# Mutating a minibinder against a WXG100 protein

Our target was a WXG100 family type VII secretion target from Branchiibius.

Target sequence: MDDAEIIRDVARAVATMAQELRAESTRVAQRAMVRWSGSAAAQYHSQIHDRAVDYRQLSGDLDRLHDALLSHARHVEDHERALSNLLQVSNPVELLVPGISW

Starting binder: EEELEEALEEDDASLEMLERFLRKLEAIERFLEDLSEKLEEDDDDDPDGIDLEEPLELATEIYENIRKKALKLFGQEFDDTTLAKGEKEALEER

In silico complex, binder last:
């Protein structure tokens, strides 16, 4: 198994996680717009709006992790290409994380 | 008051998603740890000069920041859900 491909698969999963947080941020913000009246509701709506912003920020950090993993995969791929001229690389990564639903 | 109860039920569904998300973060953490262990085993002389440690260290640093922020954010979600339930009980006064 190609080590760079495994890393890219995990990066793809990270990108999906970022999309999940973006969707949750939207759902949360929509709830805050519609639901409640009164002073107790106003406090809840403010907290929910702030929460939606936090979800988007964390989603952006996950996008950065995705990019870093792709960069690492490229370095691994370049290393494997250089080694194919000199050495055998026979140690595929069997470290796919079990139990993650992509 | 019916609307508040519906919002709390939807918050419970959101909490379930957050718990699943934390399990995905733990899986990514293990993956990064396994990659780092593999690099240590393969850290003999590197004939091509390609540095694999620096990119992995960057990804690990970004992940650790994400984990810290996620634990703080998700903790706030749990606390806010508890406060909303307390406000409902205070309004009912019994």
């Amino acid at each position: 198994m190609d080590d760079a491909e495994i890393i890219r698969d995990v990066a793809r999963a990270v990108a999906t996680m970022a999309q999940e947080l973006r969707a949750e941020s939207t759902r949360v913000a929509q709830r805050a717009m519609v639901r409640w009246s009164g002073s107790a509701a106003a406090q809840y709506h403010s907290q929910i709006h702030d929460r939606a912003v936090d979800y988007r920020q964390l989603s952006g950090d996950l996008d950065r992790l995705h990019d870093a993993l792709l960069s690492h995969a490229r370095h691994v791929e370049d290393h494997e290409r250089a080694l194919s001229n000199l050495l055998q690389v026979s140690n595929p990564v069997e470290l796919l994380v079990p139990g993650i639903s992509w | 008051e019916e609307e508040l109860e519906e919002a709390l039920e939807e918050d419970d569904a959101s909490l379930e998603m957050l718990e699943r998300f934390l399990r995905k973060l733990e899986a990514i953490e293990r993956f990064l740890e396994d990659l780092s262990e593999k690099l240590e085993e393969d850290d003999d002389d590197d004939p091509d000069g390609i540095d694999l440690e620096e990119p992995l260290e960057l990804a690990t640093e970004i992940y650790e920041n994400i984990r810290k922020k996620a634990l703080k954010l998700f903790g706030q979600e749990f606390d806010d859900t508890t406060l909303a339930k307390g406000e409902k009980e205070a309004l009912e006064e019994r």

Every structure and outcome here was computed, and none was confirmed by experiment.

## Glu3Tyr, Glu6Gln, Lys24Gln and Ile50Leu

The predicted consequence of these mutations was roughly preserved binding, so the starting design remained the current lead. On the binder's first helix, Tyr3 gained only a glancing touch on target Val34 and Arg35, and position 6 still had no steady partner. Uncharged Gln24 kept target Met17 but lost the salt bridge to Glu20. In the binder's loop, Leu50 let go of target His75, Asp78 and His79, at surprisingly little overall cost.

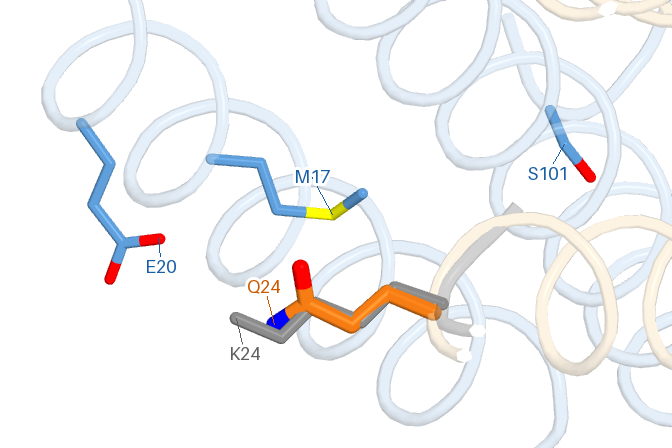
Lys24Gln with target Met17, Glu20 and Ser101; the old side chain is gray, the new one orange and the target's residues blue. The close-ups each come from a single predicted structure, whose polar contacts are dashed; the discussion ignores those that don't recur across predictions.

## Glu3Tyr, Glu10Asp and Ile50Ser

Following these mutations, the modelled complex was far less stable, with no reliable placement of the binder. We had just seen Tyr3 tolerated, so suspicion fell on the others. Shortening Glu10 may have strained its salt bridge to target Arg31, and little Ser50 offered less surface for packing.

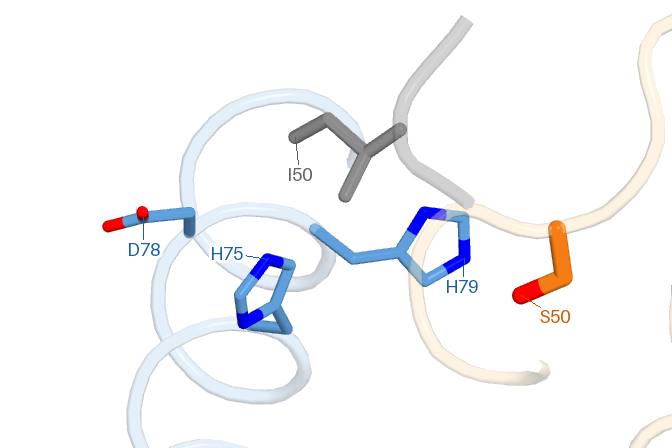
Ile50Ser laid onto the earlier pose, with target His75, Asp78 and His79.

## Phe21Ile, Gln76Lys, Leu83Phe and Ala84Leu

This mutant was predicted to bind better and became the current lead, carrying all four mutations forward. Ile21 kept target Met17 but gave up Leu21 and Leu62. Now consider the binder's second helix. Where Gln76 had grazed target Arg51, positively charged Lys76 paired with Asp54. Positions 83 and 84 had lacked steady partners; now Phe83 lay against target Ala40 and Gln43, and Leu84 against Tyr44. Larger hydrophobic side chains plausibly extended the interface, though no mutation could claim the credit alone.

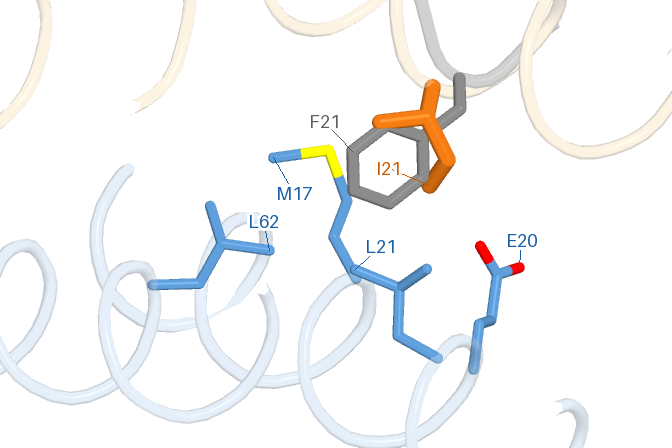
Phe21Ile with target Met17, Glu20, Leu21 and Leu62.

## Ala13Val, Leu32Lys and Glu87Ile

The thing to know about this trio is that it greatly weakened the predicted interaction, leaving no trustworthy pose. In the current lead, Ala13 brushed target Arg27, Leu32 brushed Leu69, and Glu87 rested on Ala40. A charge beside a target leucine could be costly, but such modest contacts explained little.

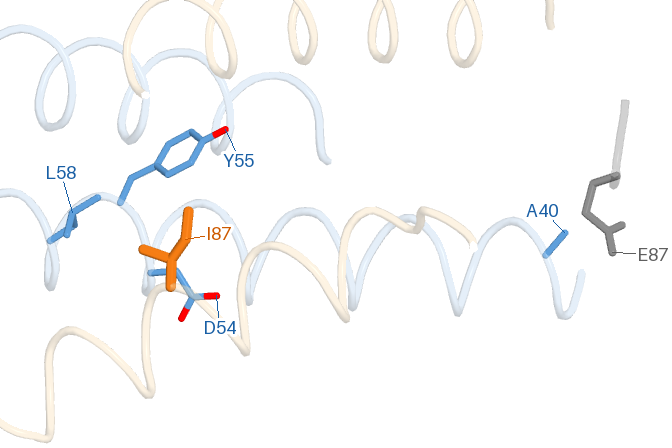
Glu87Ile laid onto the earlier pose, with target Ala40, Asp54, Tyr55 and Leu58.

## Ala13Leu, Asn65Trp and Glu77Phe

Here the computed consequence was much weaker binding, and the pose was uncertain. Binder Ala13 and Asn65 had only skimmed target Arg27 and Asp61. Glu77, however, had made a salt bridge to target Arg51 and a hydrogen bond to Tyr55, and phenylalanine could supply neither.

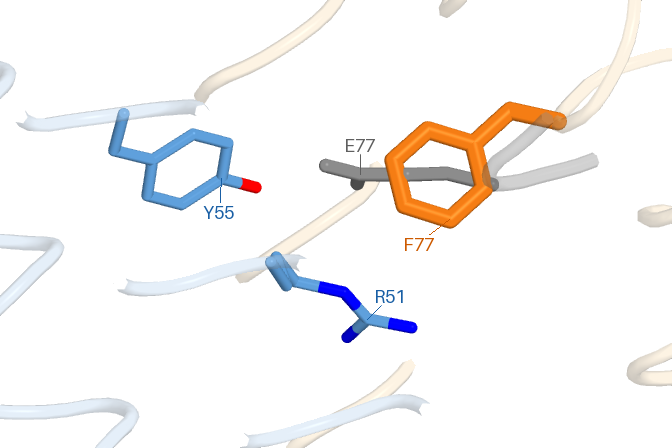
Glu77Phe laid onto the earlier pose, with target Arg51 and Tyr55.

## Ile28Val, Asp51Tyr and Leu84Glu

After these mutations, the predicted complex was much less stable. Two light contacts actually firmed up: Val28 on target Val10, and Tyr51 on target His75. But Glu84 lost target Tyr44, perhaps because a carboxylate suited that ring less than leucine did. The binder also shifted, loosening its loop from target Asp78 and Ala82.

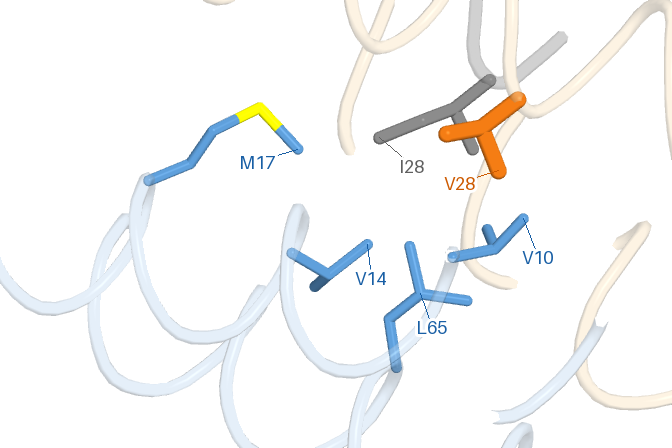
Ile28Val with target Val10, Val14, Met17 and Leu65.

## Glu3Gln, Ile28Trp, Lys38Asn and Asp46His

This mutant was expected to bind far worse, and it could not be placed with confidence. It removed the charges behind the current lead's salt bridges from Glu3 to target Arg35 and from Lys38 to target Asp3. Tryptophan may also have crowded position 28, beside target Val10 and Val14. Binder Asp46 had merely grazed target His79.

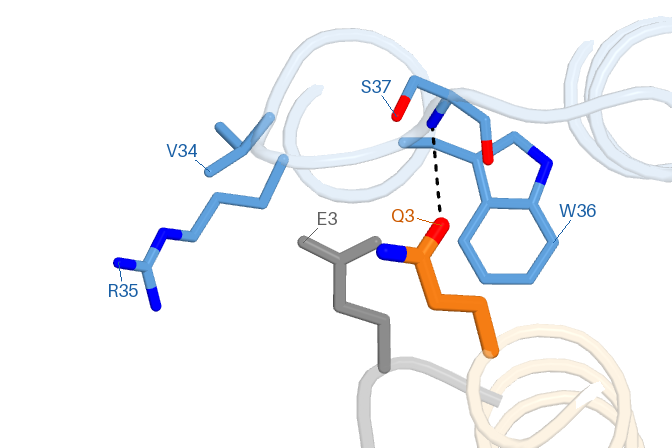
Glu3Gln with target Val34, Arg35, Trp36 and Ser37.

## Phe31Ile, Ala59Trp and Ile66Met

What matters about this set is that it sharply weakened the modelled interaction. The binder docked differently altogether. Position 31 left target Ile6, Ile7 and Val10 for Arg51, and position 66 left the patch around target Leu58 and Leu62 for Met17 and Leu21. Trp59 landed on target Val28, Arg51 and Tyr55, possibly because it could not fit where alanine had sat, near target Ala68.

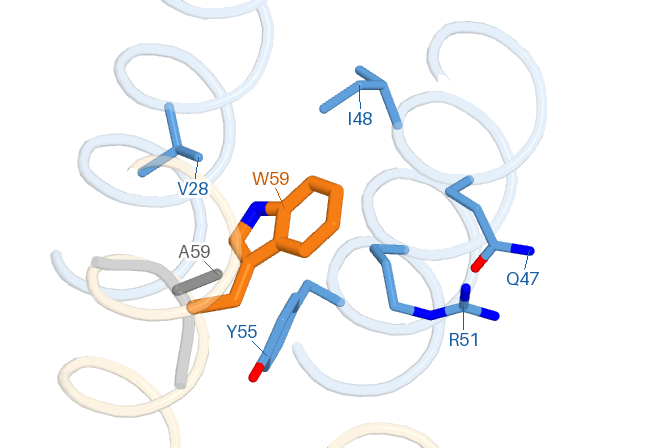
Ala59Trp with target Val28, Arg51 and Tyr55, the old binder laid onto the new pose.

## Phe31Lys, Tyr63Asp and Ala70Trp

The predicted result was a large loss of binding. In a shifted pose, Lys31 kept target Ile6 but not Ile7 or Val10. Asp63 lost the tyrosine's contact with target Leu65, and Trp70 found no steady partner where alanine had brushed target Leu58. Charges probably made poor substitutes for rings on these greasy surfaces.

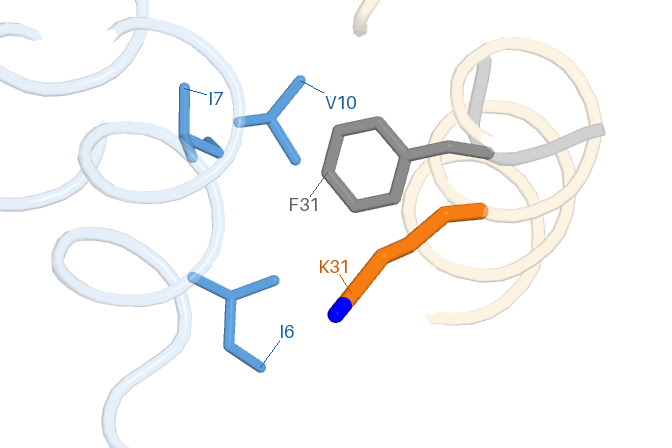
Phe31Lys with target Ile6, Ile7 and Val10.

## Glu3Ile, Ala59Met and Leu83Phe's successor, Phe83Tyr

With these mutations, the computed complex was far less stable and had no dependable pose. Ile3 could not replace glutamate's salt bridge to target Arg35. Met59 added bulk near target Leu65, Ala68 and Leu69, while Tyr83 added a hydroxyl to the ring that had covered target Ala40 and Gln43. Any of these might have contributed.

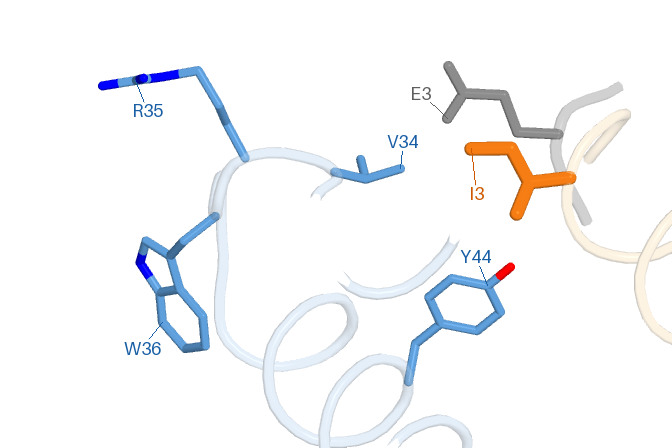
Glu3Ile with target Val34, Arg35, Trp36 and Tyr44.

## Leu18Met, Leu25Ala and Ile28Pro

This mutant was predicted to bind much worse, with its placement unresolved. Binder Leu18 had rested on target Tyr55, while Leu25 and Ile28 lightly touched target Met17 and nearby hydrophobic residues. Alanine trimmed that surface, and proline, lacking a backbone amide hydrogen, may have disrupted the first helix.

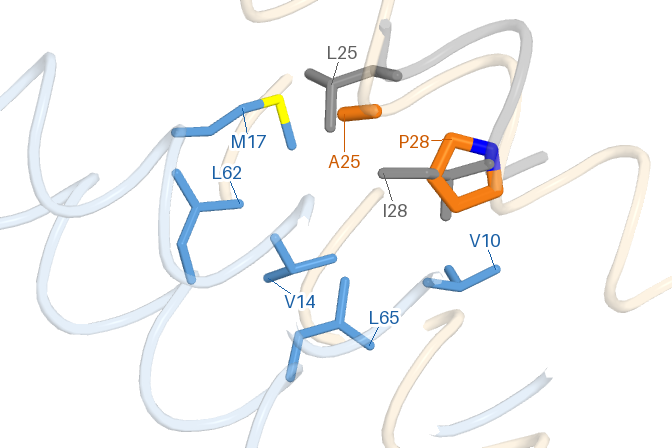
Ile28Pro and Leu25Ala laid onto the earlier pose, with target Val10, Val14, Met17, Leu62 and Leu65.

## Ala7Thr, Glu10Gln and Ser14Leu

The point about these first-helix mutations is that they weakened the predicted interaction considerably. The pose moved, and none held a steady contact. Gone were Ala7's packing on target Tyr44, Glu10's salt bridge to target Arg27 and Ser14's hydrogen bond to target Glu24. This stretch seemed to benefit from polar pairing.

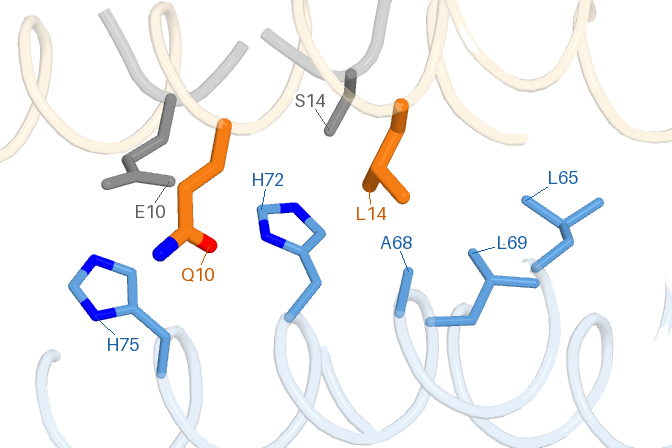
Ser14Leu and Glu10Gln with target Leu65, Ala68, Leu69, His72 and His75, the old binder laid onto the new pose.

## Phe31Met, Asp48Glu, Ile62Val and Glu77Asp

The modelled consequence was weaker binding, in a displaced pose. Met31 kept only target Val10, and Val62 slid from target Arg64 and Leu65 to Asp61 and Leu62. Glu48 lost target His79 and Ala82, while Asp77 lost target Arg51 and Tyr55. Notice that both acids kept their charge, which did not preserve their contacts.

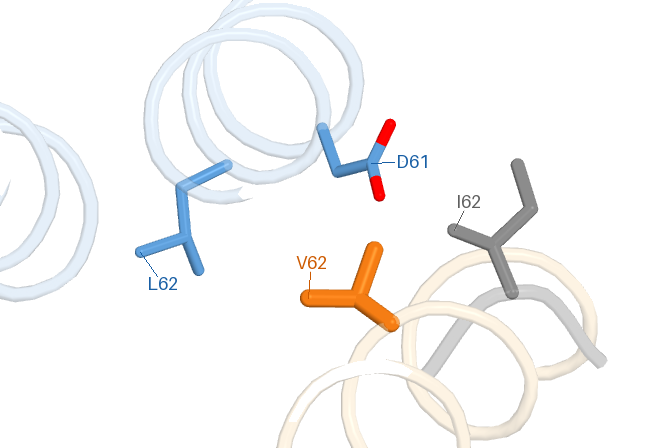
Ile62Val with target Asp61 and Leu62, the old binder laid onto the new pose.

## Ala13Phe, Leu56Val, Ala59Ile and Glu77Met

Following these mutations, the complex was predicted to be much less stable, and no convincing pose emerged. Val56 shortened a side chain that had reached target His72, and Met77 gave up the polar link to target Tyr55. Positions 13 and 59 were enlarged again, suggesting limited room, although neither was ever changed alone.

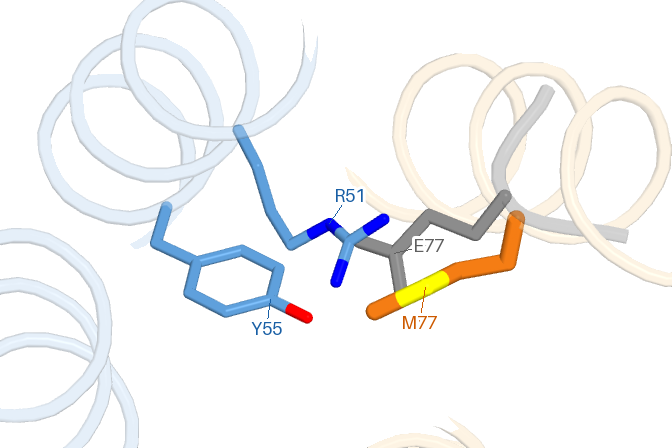
Glu77Met laid onto the earlier pose, with target Arg51 and Tyr55.

## Glu3His, Asp11Asn and Leu35Asp

This mutant bound far worse in the prediction, and its pose drifted. His3 lost the salt bridge to target Arg35 and only skimmed Trp36. Asn11 reduced a salt bridge with target Arg51 to a hydrogen bond. Asp35 gained a hydrogen bond to target His72, which leucine had grazed, but that apparently could not compensate.

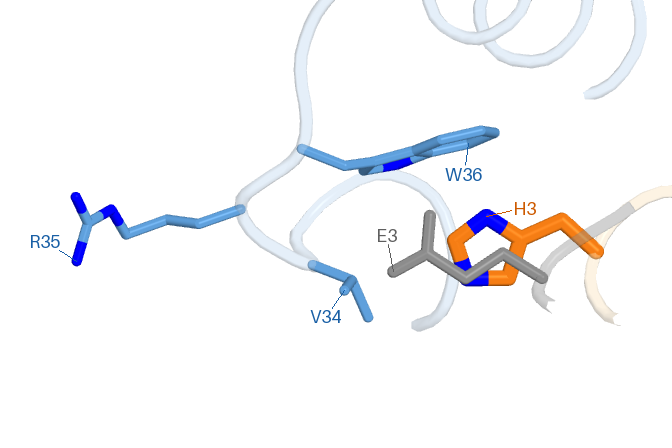
Glu3His with target Val34, Arg35 and Trp36.

## Glu10Asp, Pro55Lys and Ala70His

The message from this trio was a greatly weakened predicted interaction. Asp10 still made a salt bridge, with target Arg31 instead of Arg27, so aspartate could reach a partner after all. But as the binder shifted, Lys55 left target His72 and His75 for Ala68, perhaps being too long for proline's place. His70 made no steady contact.

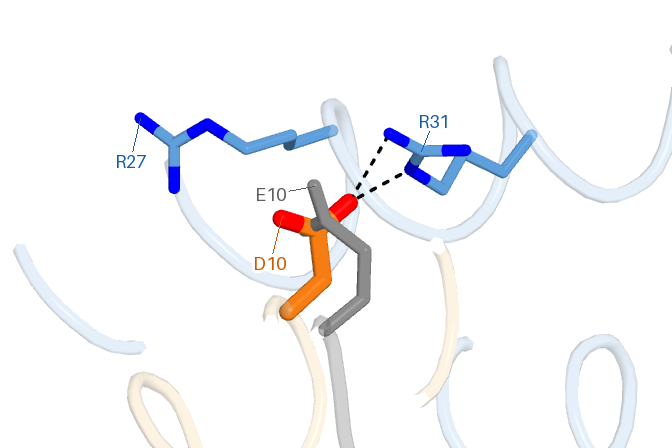
Glu10Asp with target Arg27 and Arg31.

## Phe31Tyr, Leu56Phe and Glu77Phe

The expected consequence was weaker binding. Tyr31 held target Val10 but lost Ile6 and Ile7, suggesting that even a hydroxyl was unwelcome there. Phe56 kept leucine's contact with target His72. Phe77 still leaned on target Arg51, but without the salt bridge or the hydrogen bond to Tyr55.

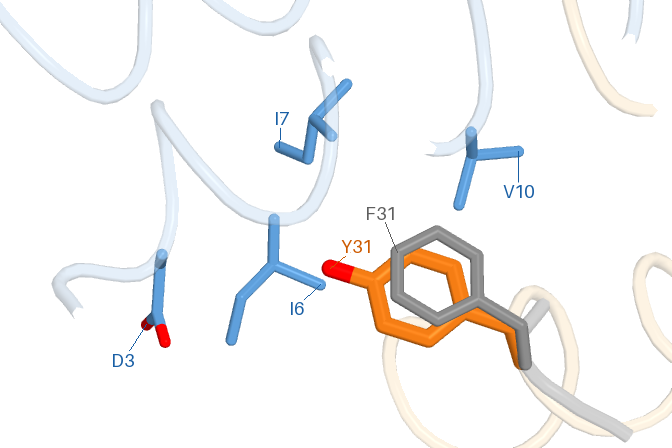
Phe31Tyr with target Asp3, Ile6, Ile7 and Val10.

## Asp46Ser, Ile66Val, Leu73Val and Glu77Asn

After these mutations, the modelled complex was less stable, and the binder moved. Smaller Val66 kept target Leu58 but lost Asp61, Leu62 and Leu65. Val73 traded target Asp54 and Tyr55 for Arg51, while Ser46 and Asn77 had no steady partners. Trimming the second helix probably thinned its packing.

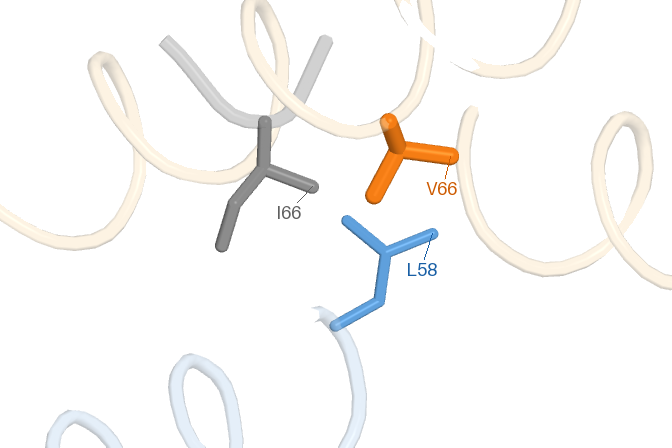
Ile66Val with target Leu58, the old binder laid onto the new pose.

## Asp48Phe, Pro55Ser and Glu77Thr

This mutant was predicted to bind better and became the current lead. In the loop, Phe48 gave up a hydrogen bond to target His79 but covered His79, Ala82 and now Leu83. Ser55 kept proline's packing on target His72 and His75, and its hydroxyl allowed hydrogen bonds to both. Thr77 lost the salt bridge, yet still lay against target Arg51 and hydrogen-bonded to Tyr55. So charge at position 77 was dispensable in this combination, though we could not apportion the gain.

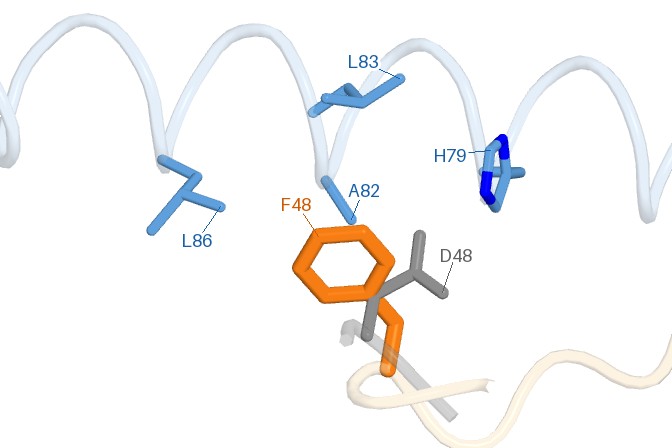
Asp48Phe with target His79, Ala82, Leu83 and Leu86.

## The resulting design

That last mutant was the best overall, with a confidently modelled interface and stronger predicted binding than the start. It carried Phe21Ile, Asp48Phe, Pro55Ser, Gln76Lys, Glu77Thr, Leu83Phe and Ala84Leu.

Final binder: EEELEEALEEDDASLEMLERILRKLEAIERFLEDLSEKLEEDDDDDPFGIDLEESLELATEIYENIRKKALKLFGKTFDDTTFLKGEKEALEER

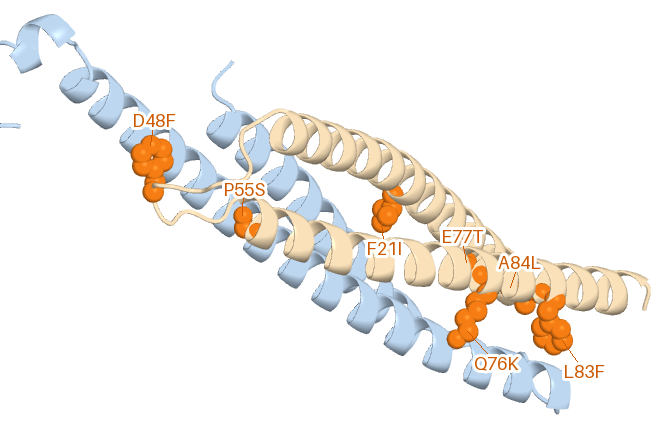
The whole final complex, with the target pale blue, the binder pale orange and side chains that differ from the start as orange spheres.

## What this target wanted

So what did the predictions favor? First came hydrophobic coverage: binder Phe31 on target Ile6, Ile7 and Val10, Ile66 on target Leu58, Leu62 and Leu65, and Leu73 on target Tyr55. Phe48 extended this to target Leu83, while Phe83 and Leu84 covered target Ala40, Tyr44 and Trp36.

They also favored matched polar partners: binder acids at 10, 11 and 80 for target Arg31 and Arg51, and lysines at 38, 69 and 76 for target Asp3, Asp61 and Asp54. Serines at 14 and 55 suited target Glu24 and the His72 and His75 pair, and threonine or glutamate at 77 could hydrogen-bond to target Tyr55.

The predictions leaned against replacing binder Phe31, enlarging Ala13, Ala59 or Ala70, trimming Ile66 or Leu73, and putting charges on hydrophobic patches. Because mutations always came in groups, each of these preferences remained an inference.